# Substitutions in a nanobody against VF530

The surface covered by this nanobody on the Pseudoalteromonas DNA-binding protein VF530 was mostly helical, with adjoining loops, and mixed hydrophobic side chains with polar and charged ones. All structures and effects on binding described here were computed, and none was measured in a laboratory.

Target sequence: MSNEELFGNNPLQGVKLEQVVSELVDQYGWELLHAYLQLNCFKNNPDLKSAAKFLRKTQWAQDKVENFYLYRLKNLPKPDDVQYQLPPRDRVIPEDHKPGEPCELSFSDAKRIQAKKEAKDRARTRKQRSNETNPWGN

Starting nanobody: QVQLQESGGGLVQAGGSLRLSCKASGIVSSIYLTTWYRQAPGKERELVALIFSDGRANTVDSVKGRFTISRDNVQNTVYLEMNNLKPEDTAVYYCNARLSDSYDGYWGQGTQVTVSS

In silico complex, binder last:
Amino acid sequence: MSNEELFGNNPLQGVKLEQVVSELVDQYGWELLHAYLQLNCFKNNPDLKSAAKFLRKTQWAQDKVENFYLYRLKNLPKPDDVQYQLPPRDRVIPEDHKPGEPCELSFSDAKRIQAKKEAKDRARTRKQRSNETNPWGN
Amino acid sequence: QVQLQESGGGLVQAGGSLRLSCKASGIVSSIYLTTWYRQAPGKERELVALIFSDGRANTVDSVKGRFTISRDNVQNTVYLEMNNLKPEDTAVYYCNARLSDSYDGYWGQGTQVTVSS
């Protein structure tokens, strides 16, 4: 079974990672992408080949970028919870889900999202400290 | 360089059980995700179940409570245990293994499951 036969409606099918990054950069630029994704490969002297190389070696980062491609650039409807656990390239996209206009993005929205993530991380750190006496703690 | 071999399919009466196996060979240490899909004639391919190398597992709602996915790291095999089978479970079942250093998954050739009423 070829990937084209199973995943033909997935916009990532047959698209190399460098091309994914190229399309995102063409639409949004490196600075806005970094503001949303918080990946150093988009910040310090970014270029397509080095970014793609980093993402290829770093599955969580690749998933983050490919999720952004599907649901922000291509503006596809979000999948159900189980599909969402799959790497983005492994998702079966229903034929009636078509790419839409790229989402409009802004630095102010990116800052708001980042502030929410930092607050959540501080709350998680406080919870981990309160469990510090747990001998089976992580 | 991973090869996948599915087995355990066949014909079974409704209410019966089958256990599918997806045995991986080759350079298997980098497999981090194994997935079962199915495709019935004239229908869209659909996800059935997934399991990560760290043991996290899930099944889709249509088979939850009837299907269980598990793994045996010694045998490099992922199992799909299917209970209380229904005619609508009739399909070719495929396993896919994704490696941590590859962007494409590896596929088995599929195994037919036929559930008669």

Numbering runs sequentially along each chain and follows no antibody scheme. Each design was made from the baseline, meaning the best design so far, and compared with it. The first baseline was the starting nanobody, which could not be placed reliably on the target.

## 1. R98->V

With R98->V in CDR3, the nanobody was predicted to rank below the baseline as a binder. A long, positive side chain became short and hydrophobic, but neither version had a dependable pose to explain the loss.

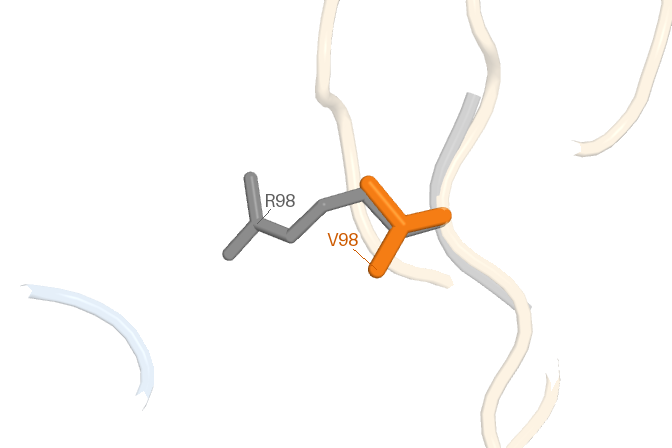
R98->V, old binder overlaid on the new pose, with the old side chain gray, the new one orange and no target residue (otherwise blue) near enough to draw. Here and below, any dashes link polar atoms that lie close in one sampled model; only those that persist from model to model count as bonds in the text.

## 2. R98->Y

Predicted binding after R98->Y was weaker. Tyrosine offered bulk and a hydrogen-bonding group without the charge, and the placement stayed uncertain.

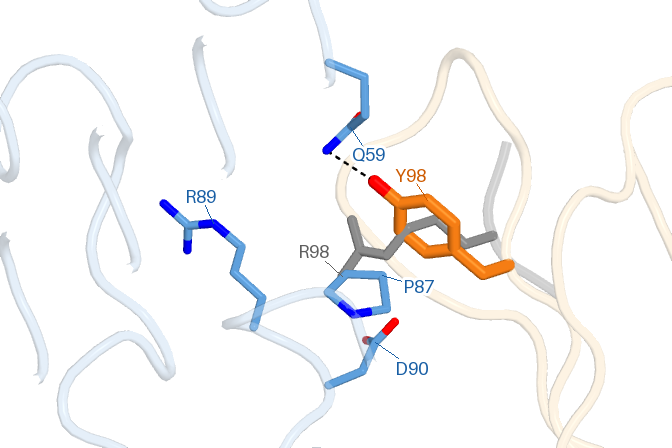
R98->Y with target Q59, P87, R89 and D90.

## 3. L33->Y and Y103->V

Once L33->Y in CDR1 and Y103->V in CDR3 were made, binding was expected to stay level with the baseline. One loop gained an aromatic ring and the other lost one. No clear pose emerged, their separate effects were unknown, and neither was kept.

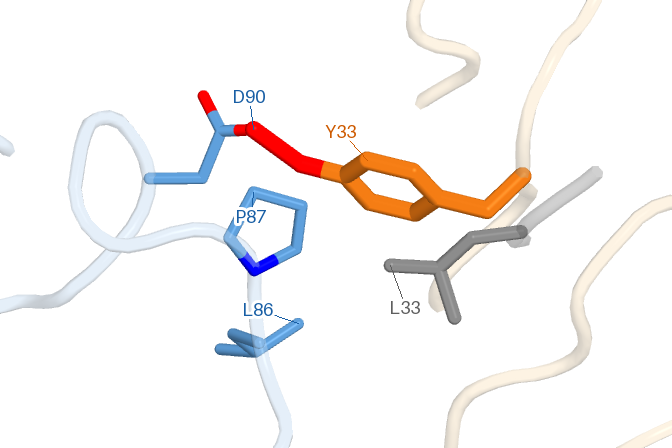
L33->Y with target L86, P87 and D90.

## 4. N58->L

For the N58->L design, computed affinity declined. This CDR2 position lost an amide able to form hydrogen bonds, though no trustworthy contacts showed whether that was the cause.

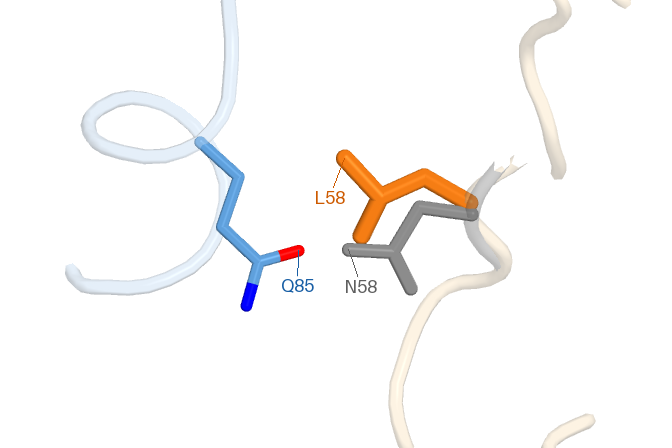
N58->L with target Q85, old binder overlaid on the new pose.

## 5. R98->L

With R98->L, modelled binding went down. Leucine supplied more hydrophobic surface than valine, yet the nanobody still found no settled position.

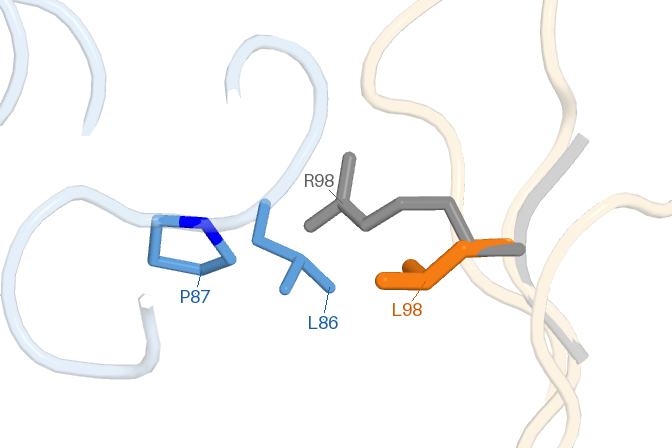
R98->L with target L86 and P87, old binder overlaid on the new pose.

## 6. R98->W

The R98->W design was predicted to rank below the baseline, again without a reliable pose. Aliphatic and aromatic replacements had now both lost to arginine, suggesting that its charge mattered more than its bulk.

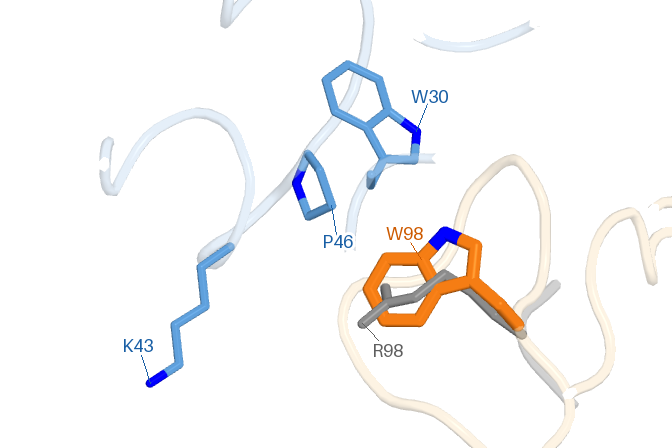
R98->W with target W30, K43 and P46, old binder overlaid on the new pose.

## 7. L33->D

Binding after L33->D was computed to be weaker. Aspartate put a negative charge, which is costly to bury, into CDR1, but the placement was too uncertain to tell whether it was buried.

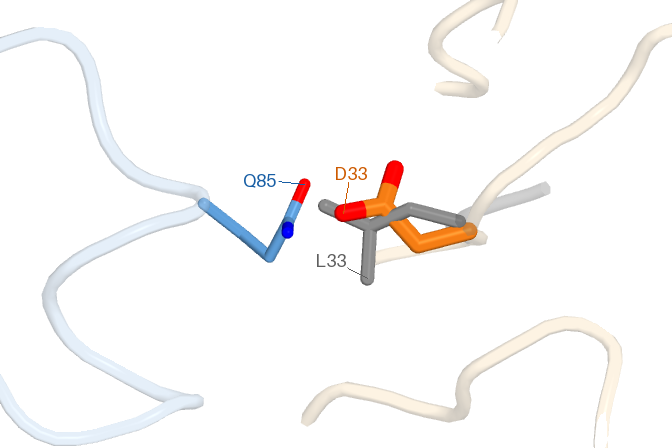
L33->D with target Q85, old binder overlaid on the new pose.

## 8. N58->K

Once N58->K was introduced, binding was expected to decrease. The pose remained unresolved, although the losses with both lysine and leucine hinted that a small polar side chain suited this position.

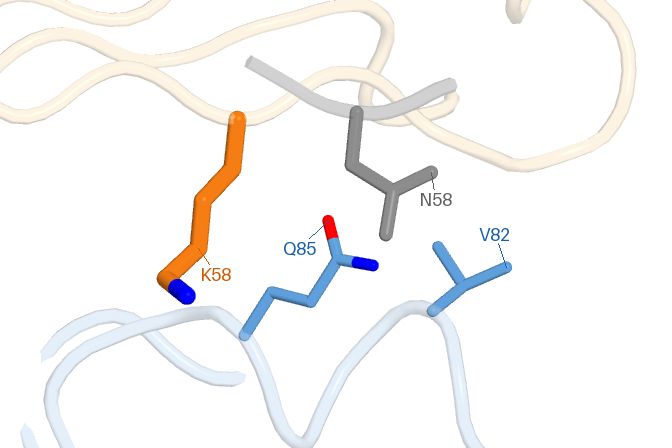
N58->K with target V82 and Q85.

## 9. L33->G and L50->I

For the design pairing L33->G with L50->I in CDR2, predicted affinity declined. One substitution removed a side chain and the other moved a branch point. Neither could be blamed individually, and there were no dependable contacts to consult.

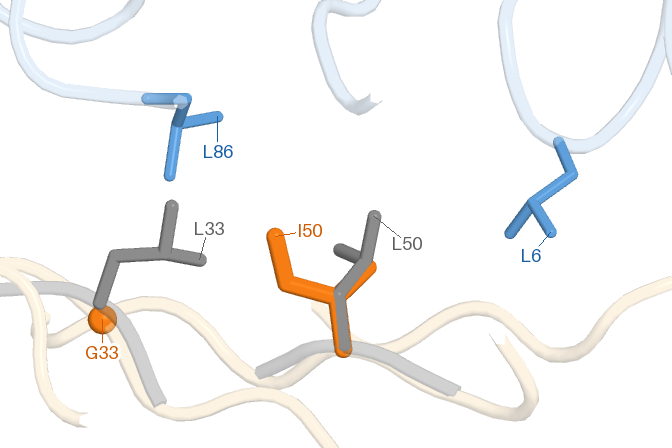
L50->I and L33->G with target L6 and L86, old binder overlaid on the new pose.

## 10. L33->H and Y103->F

With L33->H and Y103->F, modelled binding went down. CDR1 gained a polar ring while CDR3 lost a hydroxyl, and the uncertain pose left the cause open. The starting nanobody remained the baseline.

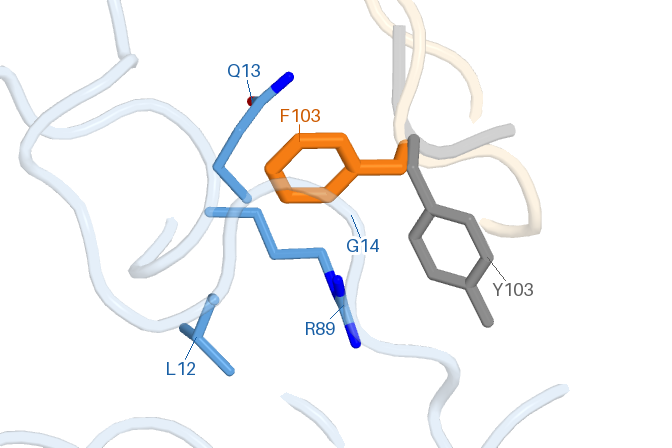
Y103->F with target L12, Q13, G14 and R89, old binder overlaid on the new pose.

## 11. G105->L

With G105->L in CDR3, the nanobody was predicted to rank far above the baseline. It now adopted a well-defined pose, in which L105 only grazed target F7 and D90.

Such light contact hardly explained so large a gain. Glycine allows many backbone conformations, so leucine may have helped by restricting CDR3 to shapes that fitted the target. This design became the baseline.

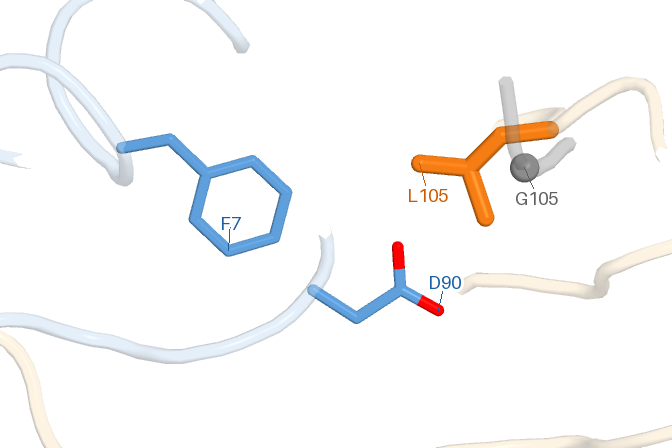
G105->L with target F7 and D90.

## 12. F52->Y

Predicted binding after F52->Y in CDR2 was weaker. Phenylalanine had rested against target Q85, whereas tyrosine hydrogen-bonded to that residue's backbone and lay against target P87.

The pose also shifted. Binder Y37, R45 and N58 gained contacts with target L6, M1 and Q85, respectively. Binder T35 left target L86, and Y37 lost both its packing with target F7 and its hydrogen bond to the target D90 backbone. A new hydrogen bond thus did not guarantee a better interface, and the baseline kept F52.

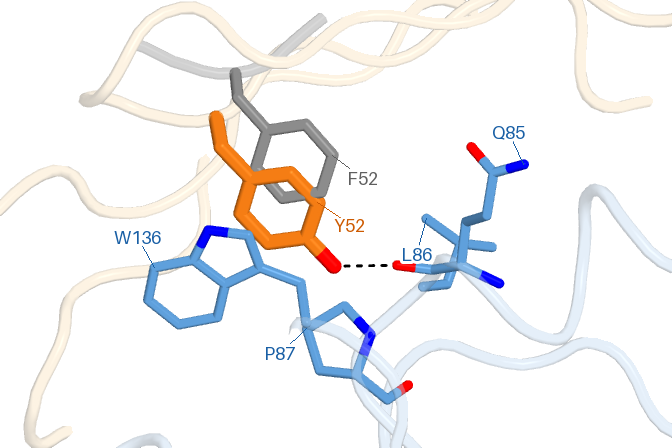
F52->Y with target Q85, L86, P87 and W136.

## 13. D101->N

Once D101->N was made in CDR3, binding was expected to increase. Aspartate had made no consistent contact, while asparagine brushed target R56, K57, T58 and Q59. Removing a negative charge beside basic residues might seem unhelpful, but the aspartate had formed no steady salt bridge, and a neutral amide may have been easier to draw out of water.

The pose moved, bringing binder Y37 onto target L6 and letting binder N58 pack and hydrogen-bond with target Q85. Binder T35 and Y37 lost the same contacts as in design 12, so those losses alone were unlikely to explain that result. D101->N joined G105->L in the baseline.

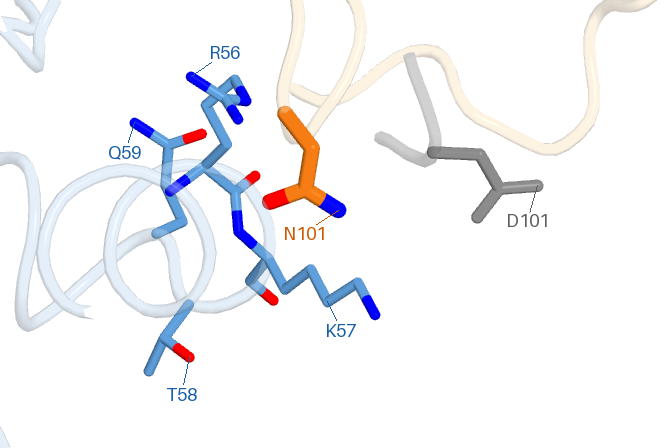
D101->N with target R56, K57, T58 and Q59, old binder overlaid on the new pose.

## 14. S29->K and N58->S

For the design with S29->K and N58->S, computed affinity held steady. Position 29 in CDR1 had no lasting contact before or after. Serine at 58 preserved the hydrogen bond to target Q85 but gave up asparagine's packing there, while binder L47 gained contact with target V82. This fitted the idea that a small hydrogen-bonding residue sufficed at 58. Neither substitution was carried forward.

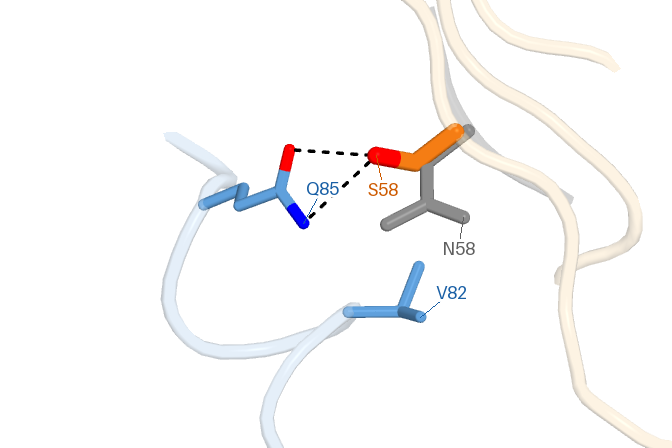
N58->S with target V82 and Q85.

## 15. Y103->R

With Y103->R, modelled binding went down sharply. Tyrosine had nestled against target K16, L17, R56 and R89 and hydrogen-bonded to the L17 backbone. Arginine lost these interactions and placed its positive charge near target R89.

An aromatic ring can lie along the hydrocarbon stems of basic side chains without repelling their tips, which probably made tyrosine the better fit. New packing of binder L47 against target V82, Q83 and L86 did not compensate, and Y103 stayed.

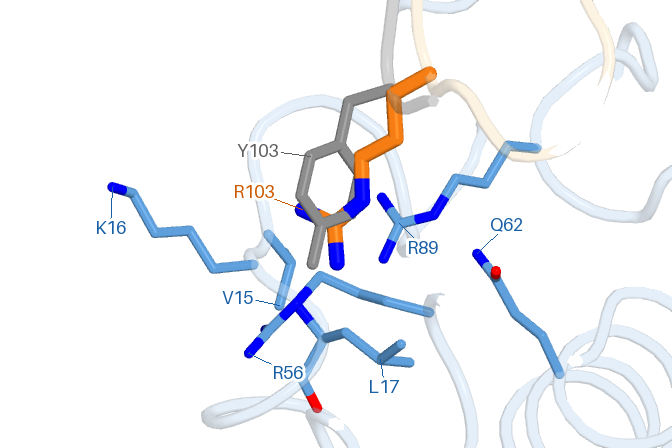
Y103->R with target V15, K16, L17, R56, Q62 and R89.

## 16. L33->V and F52->Y

With L33->V and F52->Y, the nanobody was predicted to rank above the baseline. Valine retained leucine's contact with target P87. F52 had only skimmed target Q85 in this baseline, whereas Y52 packed against it and hydrogen-bonded to its backbone. Binder Y32 gained a hydrogen bond to target D63 and packing with P87, and binder L47 reached target V82, while binder L105 lost contact with target D90.

F52->Y alone had fared worse on an earlier baseline. The smaller valine may have made room for it, but D101->N had also arrived since, and L33->V was never tried alone. The gain therefore belonged to the pair, and both were kept.

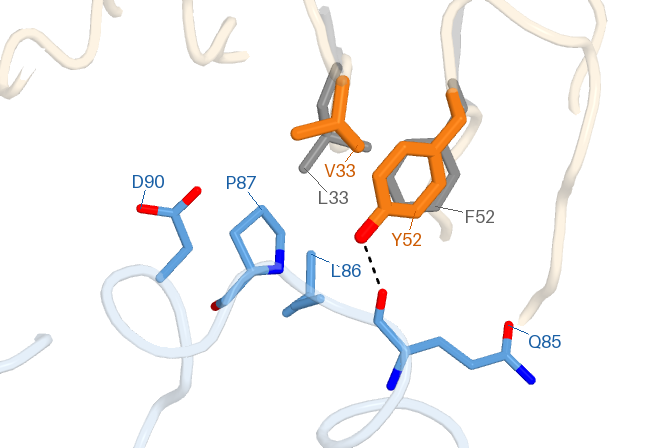
F52->Y and L33->V with target Q85, L86, P87 and D90.

## 17. L105->K

Binding after L105->K was predicted to be about the same. Leucine had leaned on target F7. Lysine lay against target N3, F7 and D90, hydrogen-bonded to target Q13 and the R89 backbone, and bonded to N3 through its own backbone.

Elsewhere, binder Y52 traded packing with target Q85 for P87, binder Y103 engaged target Q62, and binder L47 and N101 lost target Q83 and K57, respectively. Those losses, or the cost of partly burying a charge, may have offset the new bonds. The baseline kept L105.

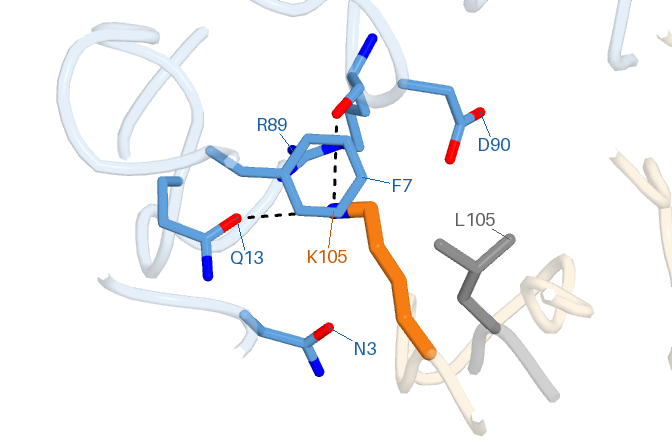
L105->K with target N3, F7, Q13, R89 and D90.

## What the target wants from a binder

The best overall was design 16, which carried L33->V, F52->Y, D101->N and G105->L. It had a confidently modelled interface and was predicted to bind far better than the start.

Final sequence: QVQLQESGGGLVQAGGSLRLSCKASGIVSSIYVTTWYRQAPGKERELVALIYSDGRANTVDSVKGRFTISRDNVQNTVYLEMNNLKPEDTAVYYCNARLSNSYDLYWGQGTQVTVSS

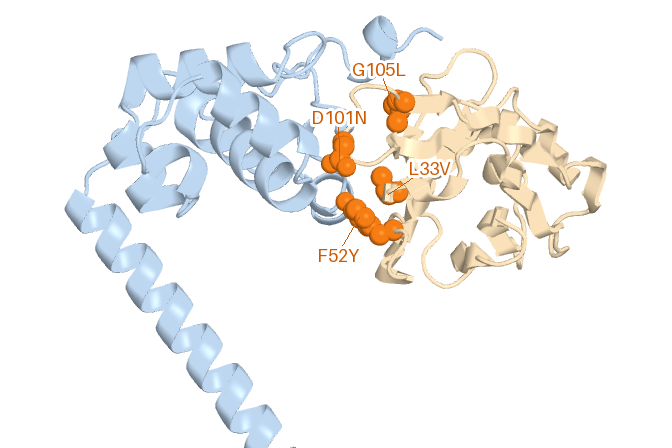
The final complex, with the target pale blue, the binder pale orange and the side chains that differ from the start as orange spheres.

In CDR3, the predictions favored leucine over glycine at 105, beside target F7, with lysine doing about as well as leucine. They favored tyrosine at 103 against target K16 and R89, a neutral amide at 101, and arginine at 98, which formed a salt bridge with target D90 in the final model.

Around target Q85 and P87, they favored valine at 33 together with tyrosine at 52, and a small hydrogen-bonding residue at 58. The binder's framework also contributed contacts, though these went untested: Y37, R45 and W107 covered target L6, while L47 and V60 met target V82.

The predictions argued against hydrophobic or aromatic replacements for R98, leucine or lysine at 58, aspartate at 33 and, most strongly, arginine at 103.